# Reshaping a minibinder against FlgN

The target was the flagellar protein FlgN from Aminobacterium.

Target sequence: MLPDNLESRLVELLSSEISLYRQLEEYVDEELDCVQKGDMAKLLEILQQKQGVISKQQLLQEKWEQVALGLGVTEGREGPVFWSAVEHHMESQGFLSLSHLIVQIRELVTSVLAKEEHVQALLEEHISELRKEMGRLNKGKAAFHGYMKSGGAL

Starting binder: MADRRRSSKTRAEQIAEWLAELSAELREEFPPYSDEDIFPVLEAMFERRGLGPLFRAFRADAAAD

In silico complex, binder last:
Amino acid sequence: MLPDNLESRLVELLSSEISLYRQLEEYVDEELDCVQKGDMAKLLEILQQKQGVISKQQLLQEKWEQVALGLGVTEGREGPVFWSAVEHHMESQGFLSLSHLIVQIRELVTSVLAKEEHVQALLEEHISELRKEMGRLNKGKAAFHGYMKSGGAL
Amino acid sequence: MADRRRSSKTRAEQIAEWLAELSAELREEFPPYSDEDIFPVLEAMFERRGLGPLFRAFRADAAAD
């Protein structure tokens, strides 16, 4: 169902999305700090809080789906079909102002994803070190058996 | 209209997946031992690296399955 003022509706959706990505960036900055300090209990707390933003993004996706349905589009909003349909339903100046918000979102998403990958890489280093330790236990199977008898004390 | 969240794993989901992989890898290397035997070893490894809270979160999830 297409709203009476499509431009105003889409500006609202895009602005909400920008706000949510900024909140995600703040959480990822905190995640990085926690991982660098080795505060994994705090990391888990942040991940729980971050889930609230993720849930809001899912609700926003539902709103995007309703707009696409009202335009008769079955594919995602990132495809040319959706944005071509939007362009046909508004003035060129209205569409141009939406394009500025879209660029802003893409830049913000790029920044957030780069930070997410940095945190992920630091955690992957920990996993890699654990795998190396497991490899040492495997080579010393007699030592591993003794380790099991002592309850994991090395 | 793509669900930006749906197209990638959360960090919590990725951590849980890593912990499950490590547990399976350790059990595969030492097949006579049960989960109850392996988990104290894995916990000790995590604790020595300051990762204990992550292991306990995974242990709770595994027990729920």

All structures and outcomes here were predicted computationally, and none has been tested by experiment.

## Helix 3 and the end of helix 1

The first mutant, A12I/A44N/L51V/P53N, had much lower predicted affinity than the starting binder, which remained the template. In binder helix 3, Leu51 had sat among target Met40, His126 and Leu130, with Pro53 against target Met40 and Ala41; the two swapped alanines had only grazed FlgN. The mutant could not be placed reliably. A shorter valine and a polar asparagine may cover this largely hydrophobic patch poorly, though no swap was isolated.

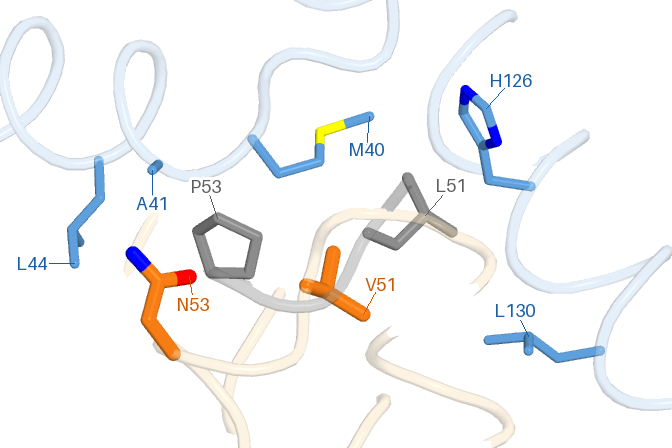
L51V and P53N near target Met40, Ala41, His126 and Leu130, with old side chains gray, new ones orange and target residues blue. Each close-up shows one of several predicted models, with close polar atoms joined by dashes; a bond that most other predictions lack is treated as absent in the text.

E29R, at the end of binder helix 1, lowered predicted affinity. Binder Glu29 had hydrogen-bonded to target Asn138, whereas the arginine met target Leu113 and formed a salt bridge with Glu117 in a different binding pose. The new ion pair apparently did not make up for leaving the original arrangement.

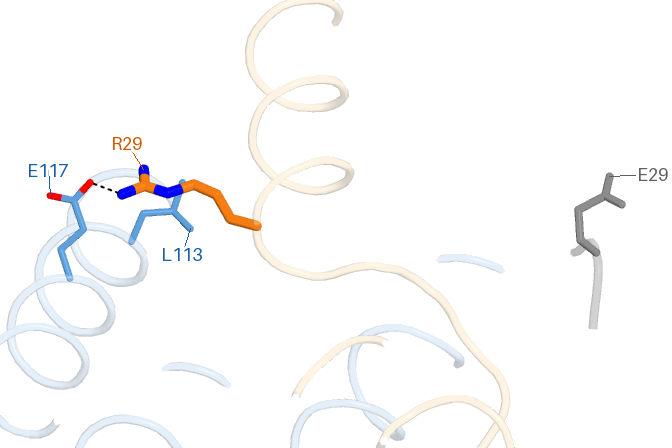
E29R with target Leu113 and Glu117, the old binder superimposed on the new pose.

L26Y/A44E/R49H/L54Y was expected to hurt badly. Binder Leu26 had touched target Met134, binder Leu54 had covered target Met40 and Leu44, and binder Arg49 had lain along target Glu129 and Leu130. No dependable complex emerged. The tyrosines may have crowded sites suited to leucine, but the histidine, or the new acid near target Tyr147, could also have contributed.

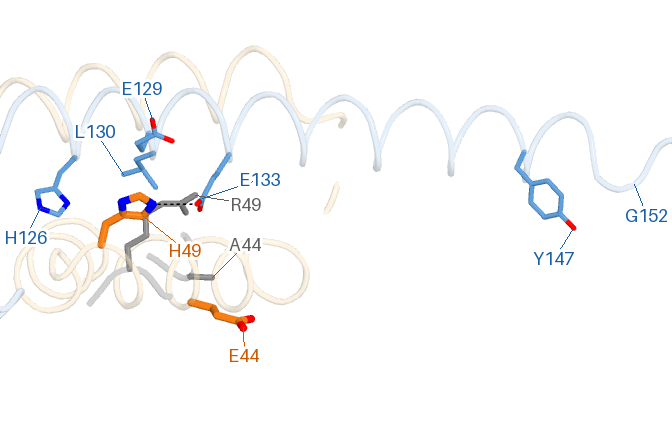
R49H and A44E with target His126, Glu129, Leu130, Glu133 and Tyr147.

## The N-terminal loop

Predicted affinity was higher with R5N, which became the template. Arg5, in the binder's opening loop, had merely brushed target Ile54, and the asparagine held no stable contact at this stage. Thinning a run of positive charges may have helped, but the contacts do not explain the gain.

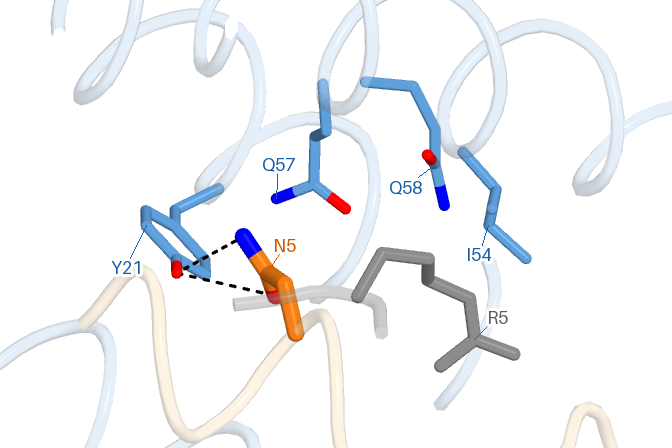
R5N near target Tyr21, Ile54, Gln57 and Gln58.

Changing both termini with M1S/A2S/D3R/D65Q gave lower predicted affinity. The binder lost Ala2's contact with target Gln61 and Met1's glancing contacts with target Glu17, Tyr21 and Arg77. None of the new residues engaged FlgN steadily. D3R returned positive charge to the loop, a possible but unproven cause.

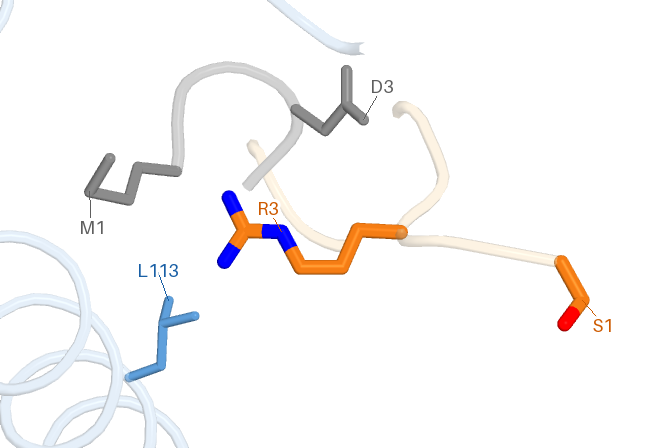
M1S and D3R with target Leu113, the old binder overlaid on the new pose.

## Helices 1 and 2 and their flanks

M45L left predicted affinity about the same and was not kept. In binder helix 2, Met45 had reached target Leu130, Glu133 and Met134, and leucine retained only Glu133. Binder Leu51 picked up contact with target Leu130, perhaps compensating for the shorter side chain.

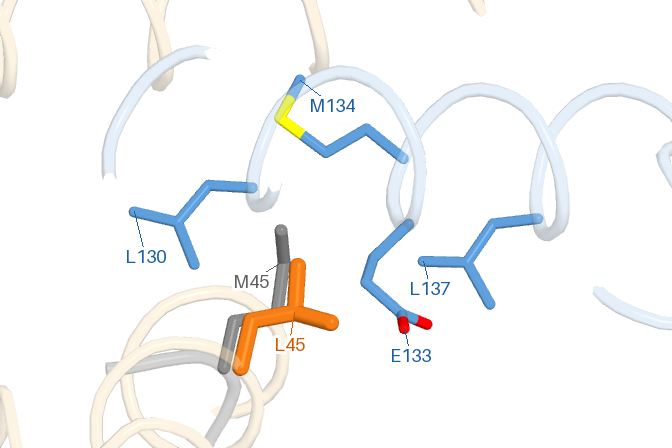
M45L beside target Leu130, Glu133, Met134 and Leu137.

With I15Y/E21W/R49M/A57L, predicted affinity fell sharply, and the binder's position became uncertain. The swaps removed binder Glu21, which had formed a salt bridge with target Arg131, and binder Arg49, which had hydrogen-bonded to target His126. They also added bulk near target Leu47 and Leu44. Either lost polar pairing or crowding could account for the result.

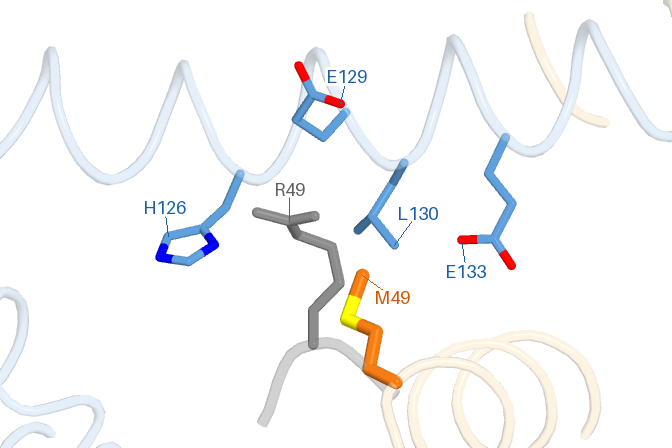
R49M with target His126, Glu129, Leu130 and Glu133, the mutant overlaid on the template's pose.

A2I/E29D/R48M/L54P also came out far lower in predicted affinity, with no trustworthy placement. Methionine could not replace binder Arg48's salt bridge to target Glu133, and aspartate shortened the reach toward target Asn138. Proline, lacking a backbone hydrogen-bond donor, may have disturbed helix 3 where binder Leu54 had met target Met40 and Leu44.

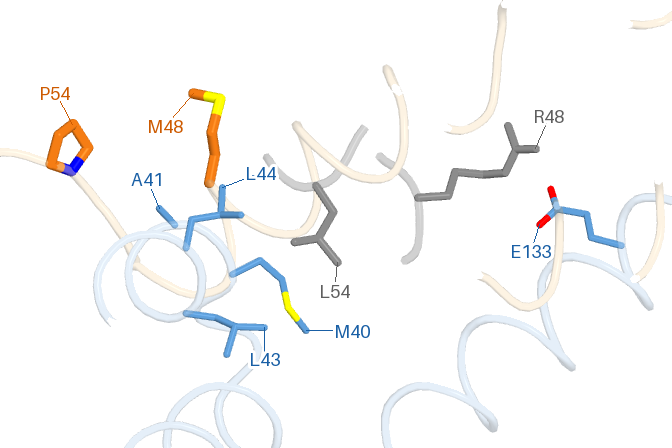
L54P and R48M near target Met40, Leu44 and Glu133, the mutant superimposed on the template's pose.

A2S/D3S/A12E/E29M was expected to help and became the template. Binder Met29 gave up the side-chain hydrogen bond to target Asn138 but lay against both Asn138 and Met134, while its backbone hydrogen-bonded to target Lys141. Binder Glu12 met target Leu47 more fully than alanine had. In the loop, contact with target Gln61 vanished and binder Ser3 skimmed target Glu78. A flexible nonpolar side chain plausibly suits the surface around target Met134, although the credit belongs to the set.

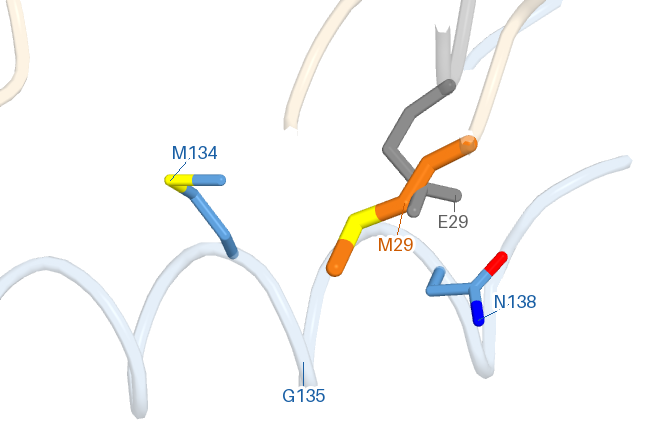
E29M beside target Met134, Gly135 and Asn138.

S8G/S23L/P32D/M45L raised predicted affinity and was carried forward. Of these binder positions only Leu45 touched FlgN steadily, keeping target Glu133 and exchanging Leu130 and Met134 for Leu137. Elsewhere, binder Ser3 settled against target Leu24 and Ile54, and binder Arg6 against target Glu117. Since M45L alone had been neutral in an earlier template, the other swaps may have acted indirectly, with glycine freeing the loop or leucine stabilizing helix 1.

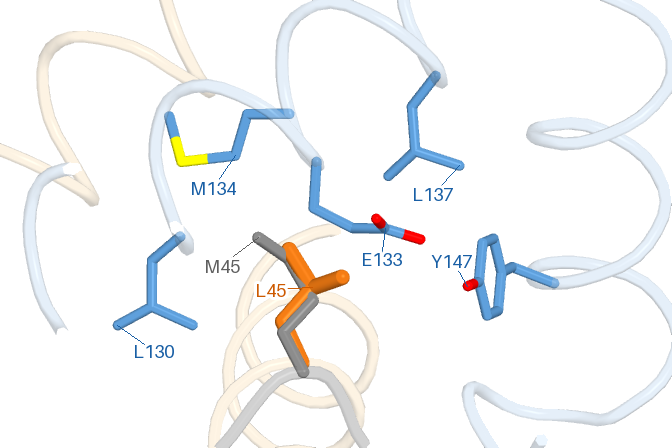
M45L among target Leu130, Glu133, Met134, Leu137 and Tyr147.

Predicted affinity was much lower for L22F/A44V/R48L/F58M. Binder Phe22 kept the leucine's partners, target Ile127, Leu130, Arg131 and Met134, so the visible losses lay elsewhere. The other swapped positions let go of target Leu154 and Leu44 and broke the salt bridge to Glu133, while binder Arg49 lost its hydrogen bond to target His126. These losses offer a likely explanation, without clearing the larger ring of blame.

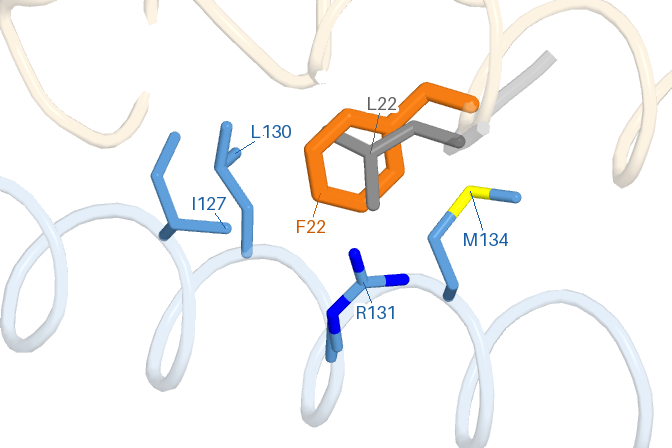
L22F against target Ile127, Leu130, Arg131 and Met134.

## Around the target's C-terminal end

P40A made no appreciable difference to predicted affinity, so the template stood. In binder helix 2, Pro40 had only skirted target Gly151 and Gly152, and alanine made no lasting contact. Binder Arg11 also lost its hydrogen bond to the backbone of target Glu116, apparently at little cost.

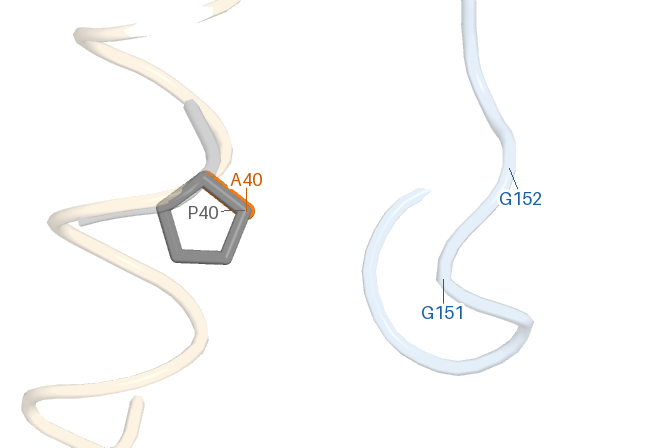
P40A near target Gly151 and Gly152.

S3N/E12W/F30D/Y33V was expected to hurt severely. In the loop between binder helices 1 and 2, Phe30 had covered target Leu137, Asn138 and Phe144; aspartate instead hydrogen-bonded to target His145. Binder Tyr33 had spanned target Phe144 and Met148, but valine reached only Met148. Stripping aromatic rings from this greasy surface was probably costly. However, binder Asn3 also lost target Leu24, and binder Trp12 met target Leu44 in place of Leu47.

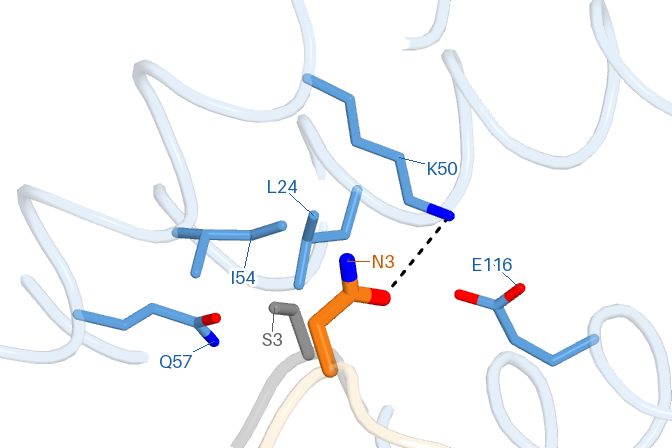
S3N with target Leu24, Lys50, Ile54, Gln57 and Glu116.

For M1S/M29F/V41M/R48K, predicted affinity was essentially unchanged, and the swaps were not adopted. Binder Phe29 preserved the contacts with target Met134 and Asn138, and binder Lys48 the salt bridge to target Glu133, suggesting that both sites accept related chemistry. Binder Met41 lost valine's contact with target Phe144, while binder Ser1 gained a backbone hydrogen bond to target Tyr21, so gains and losses may have cancelled.

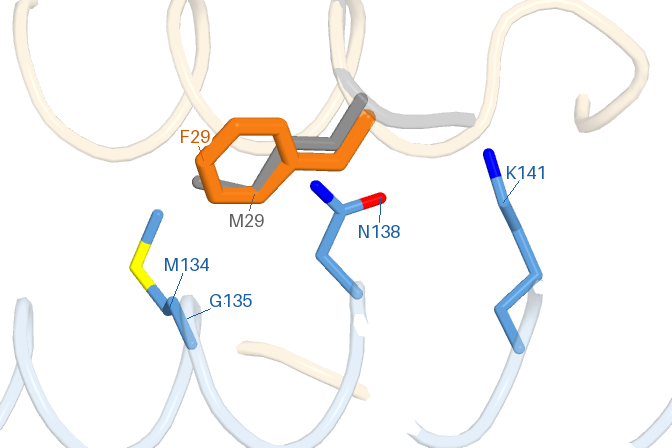
M29F beside target Met134, Gly135, Asn138 and Lys141.

## The middle of helix 1 and the edge of helix 3

Q14L/L22K/Y33N/R49S brought a large drop in predicted affinity, leaving no well-defined complex. Lysine put a charge where binder Leu22 had nestled among target Ile127, Leu130 and Met134, and burying a charge is generally expensive. The mutant also discarded the ring facing target Phe144 and the arginine bonded to target His126, so the cause could not be assigned.

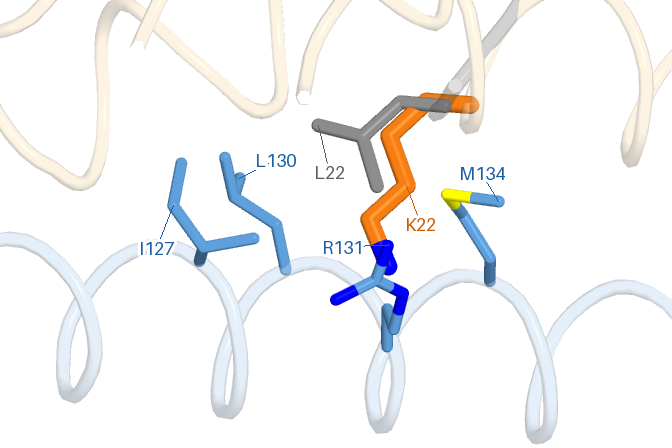
L22K with target Ile127, Leu130, Arg131 and Met134, the mutant overlaid on the template's pose.

E17D was expected neither to help nor to hurt, and was left out. Neither acid at this helix 1 position contacted FlgN consistently, and the charge was conserved. Binder Ser3 slipped off target Leu24 without evident penalty.

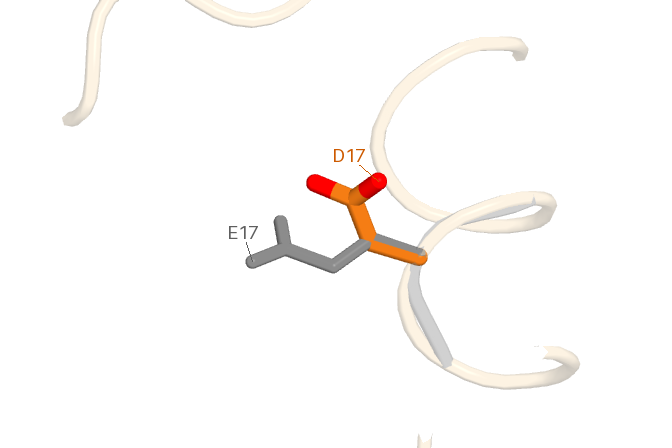
E17D, with no target residue close enough to show.

Predicted affinity dropped steeply with L22D/E25N/L45F/L54I, which could not be positioned with confidence. Aspartate brought a charge to binder Leu22's hydrophobic seat, and asparagine removed binder Glu25's salt bridge to target Arg131. Opposite charges at binder position 22 had now both accompanied large losses, consistent with a preference for nonpolar side chains. Altered shapes beside target Leu137 and Met40 may also have mattered.

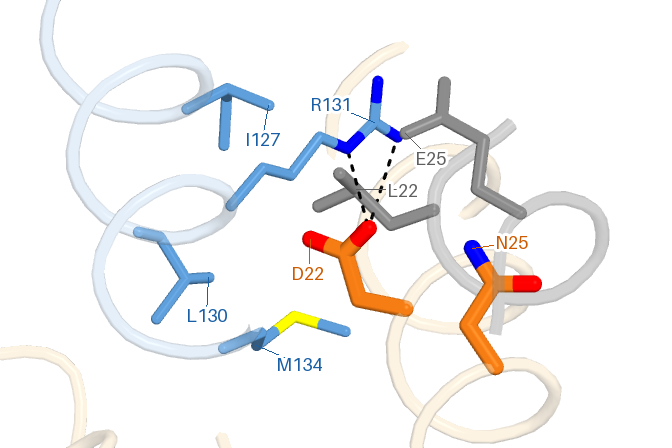
L22D and E25N near target Ile127, Leu130, Arg131 and Met134.

With A57Q, predicted affinity stayed roughly level and the template was retained. Glutamine in binder helix 3 rested on target Leu44 as alanine had, suggesting room for a longer side chain, although binder Arg48 lost touch with target Leu154.

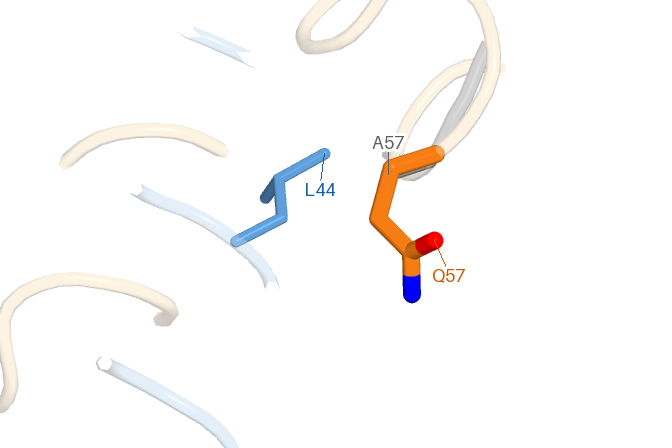
A57Q beside target Leu44.

## The whole interface

The best design carried A2S/D3S/R5N/S8G/A12E/S23L/E29M/P32D/M45L, and its predicted affinity was much higher than that of the starting binder.

Final sequence: MSSRNRSGKTREEQIAEWLAELLAELREMFPDYSDEDIFPVLEALFERRGLGPLFRAFRADAAAD

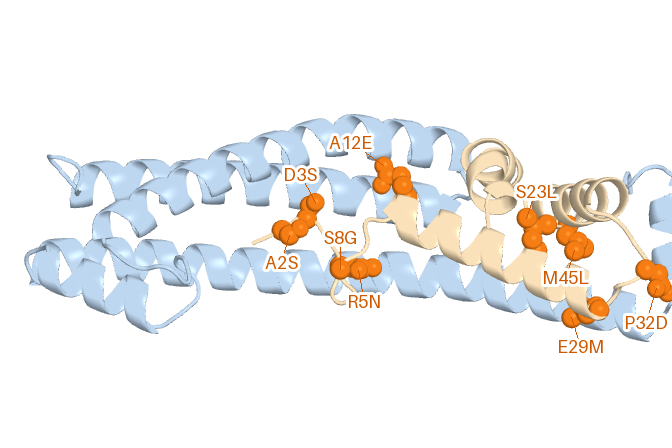
The final complex, with FlgN pale blue, the binder pale orange and side chains that differ from the start as orange spheres.

The predictions favored broad hydrophobic coverage of FlgN's helices. Binder Trp18, Leu22, Leu26 and Met29 followed target Leu123, Ile127, Leu130 and Met134, joined by binder Phe46 at target Leu130. The binder's aromatic Phe30 and Tyr33 covered target Leu137, Phe144 and Met148, while binder Leu51, Pro53, Leu54 and Phe58 took the patch around target Met40 and Leu44.

Complementary polar groups bordered this surface: binder Arg11 paired with target Glu31 and Glu116, binder Glu21 and Glu25 with target Arg131, binder Arg48 (or lysine) with target Glu133, and binder Arg49 with target His126.

The modelled gains came from keeping that core while adjusting the N-terminal loop and neighboring positions. The predictions disfavored arginine at binder position 29 and, with less certainty because those swaps came in groups, charge at position 22, loss of the loop aromatics, broken salt bridges, and proline or tyrosine at position 54.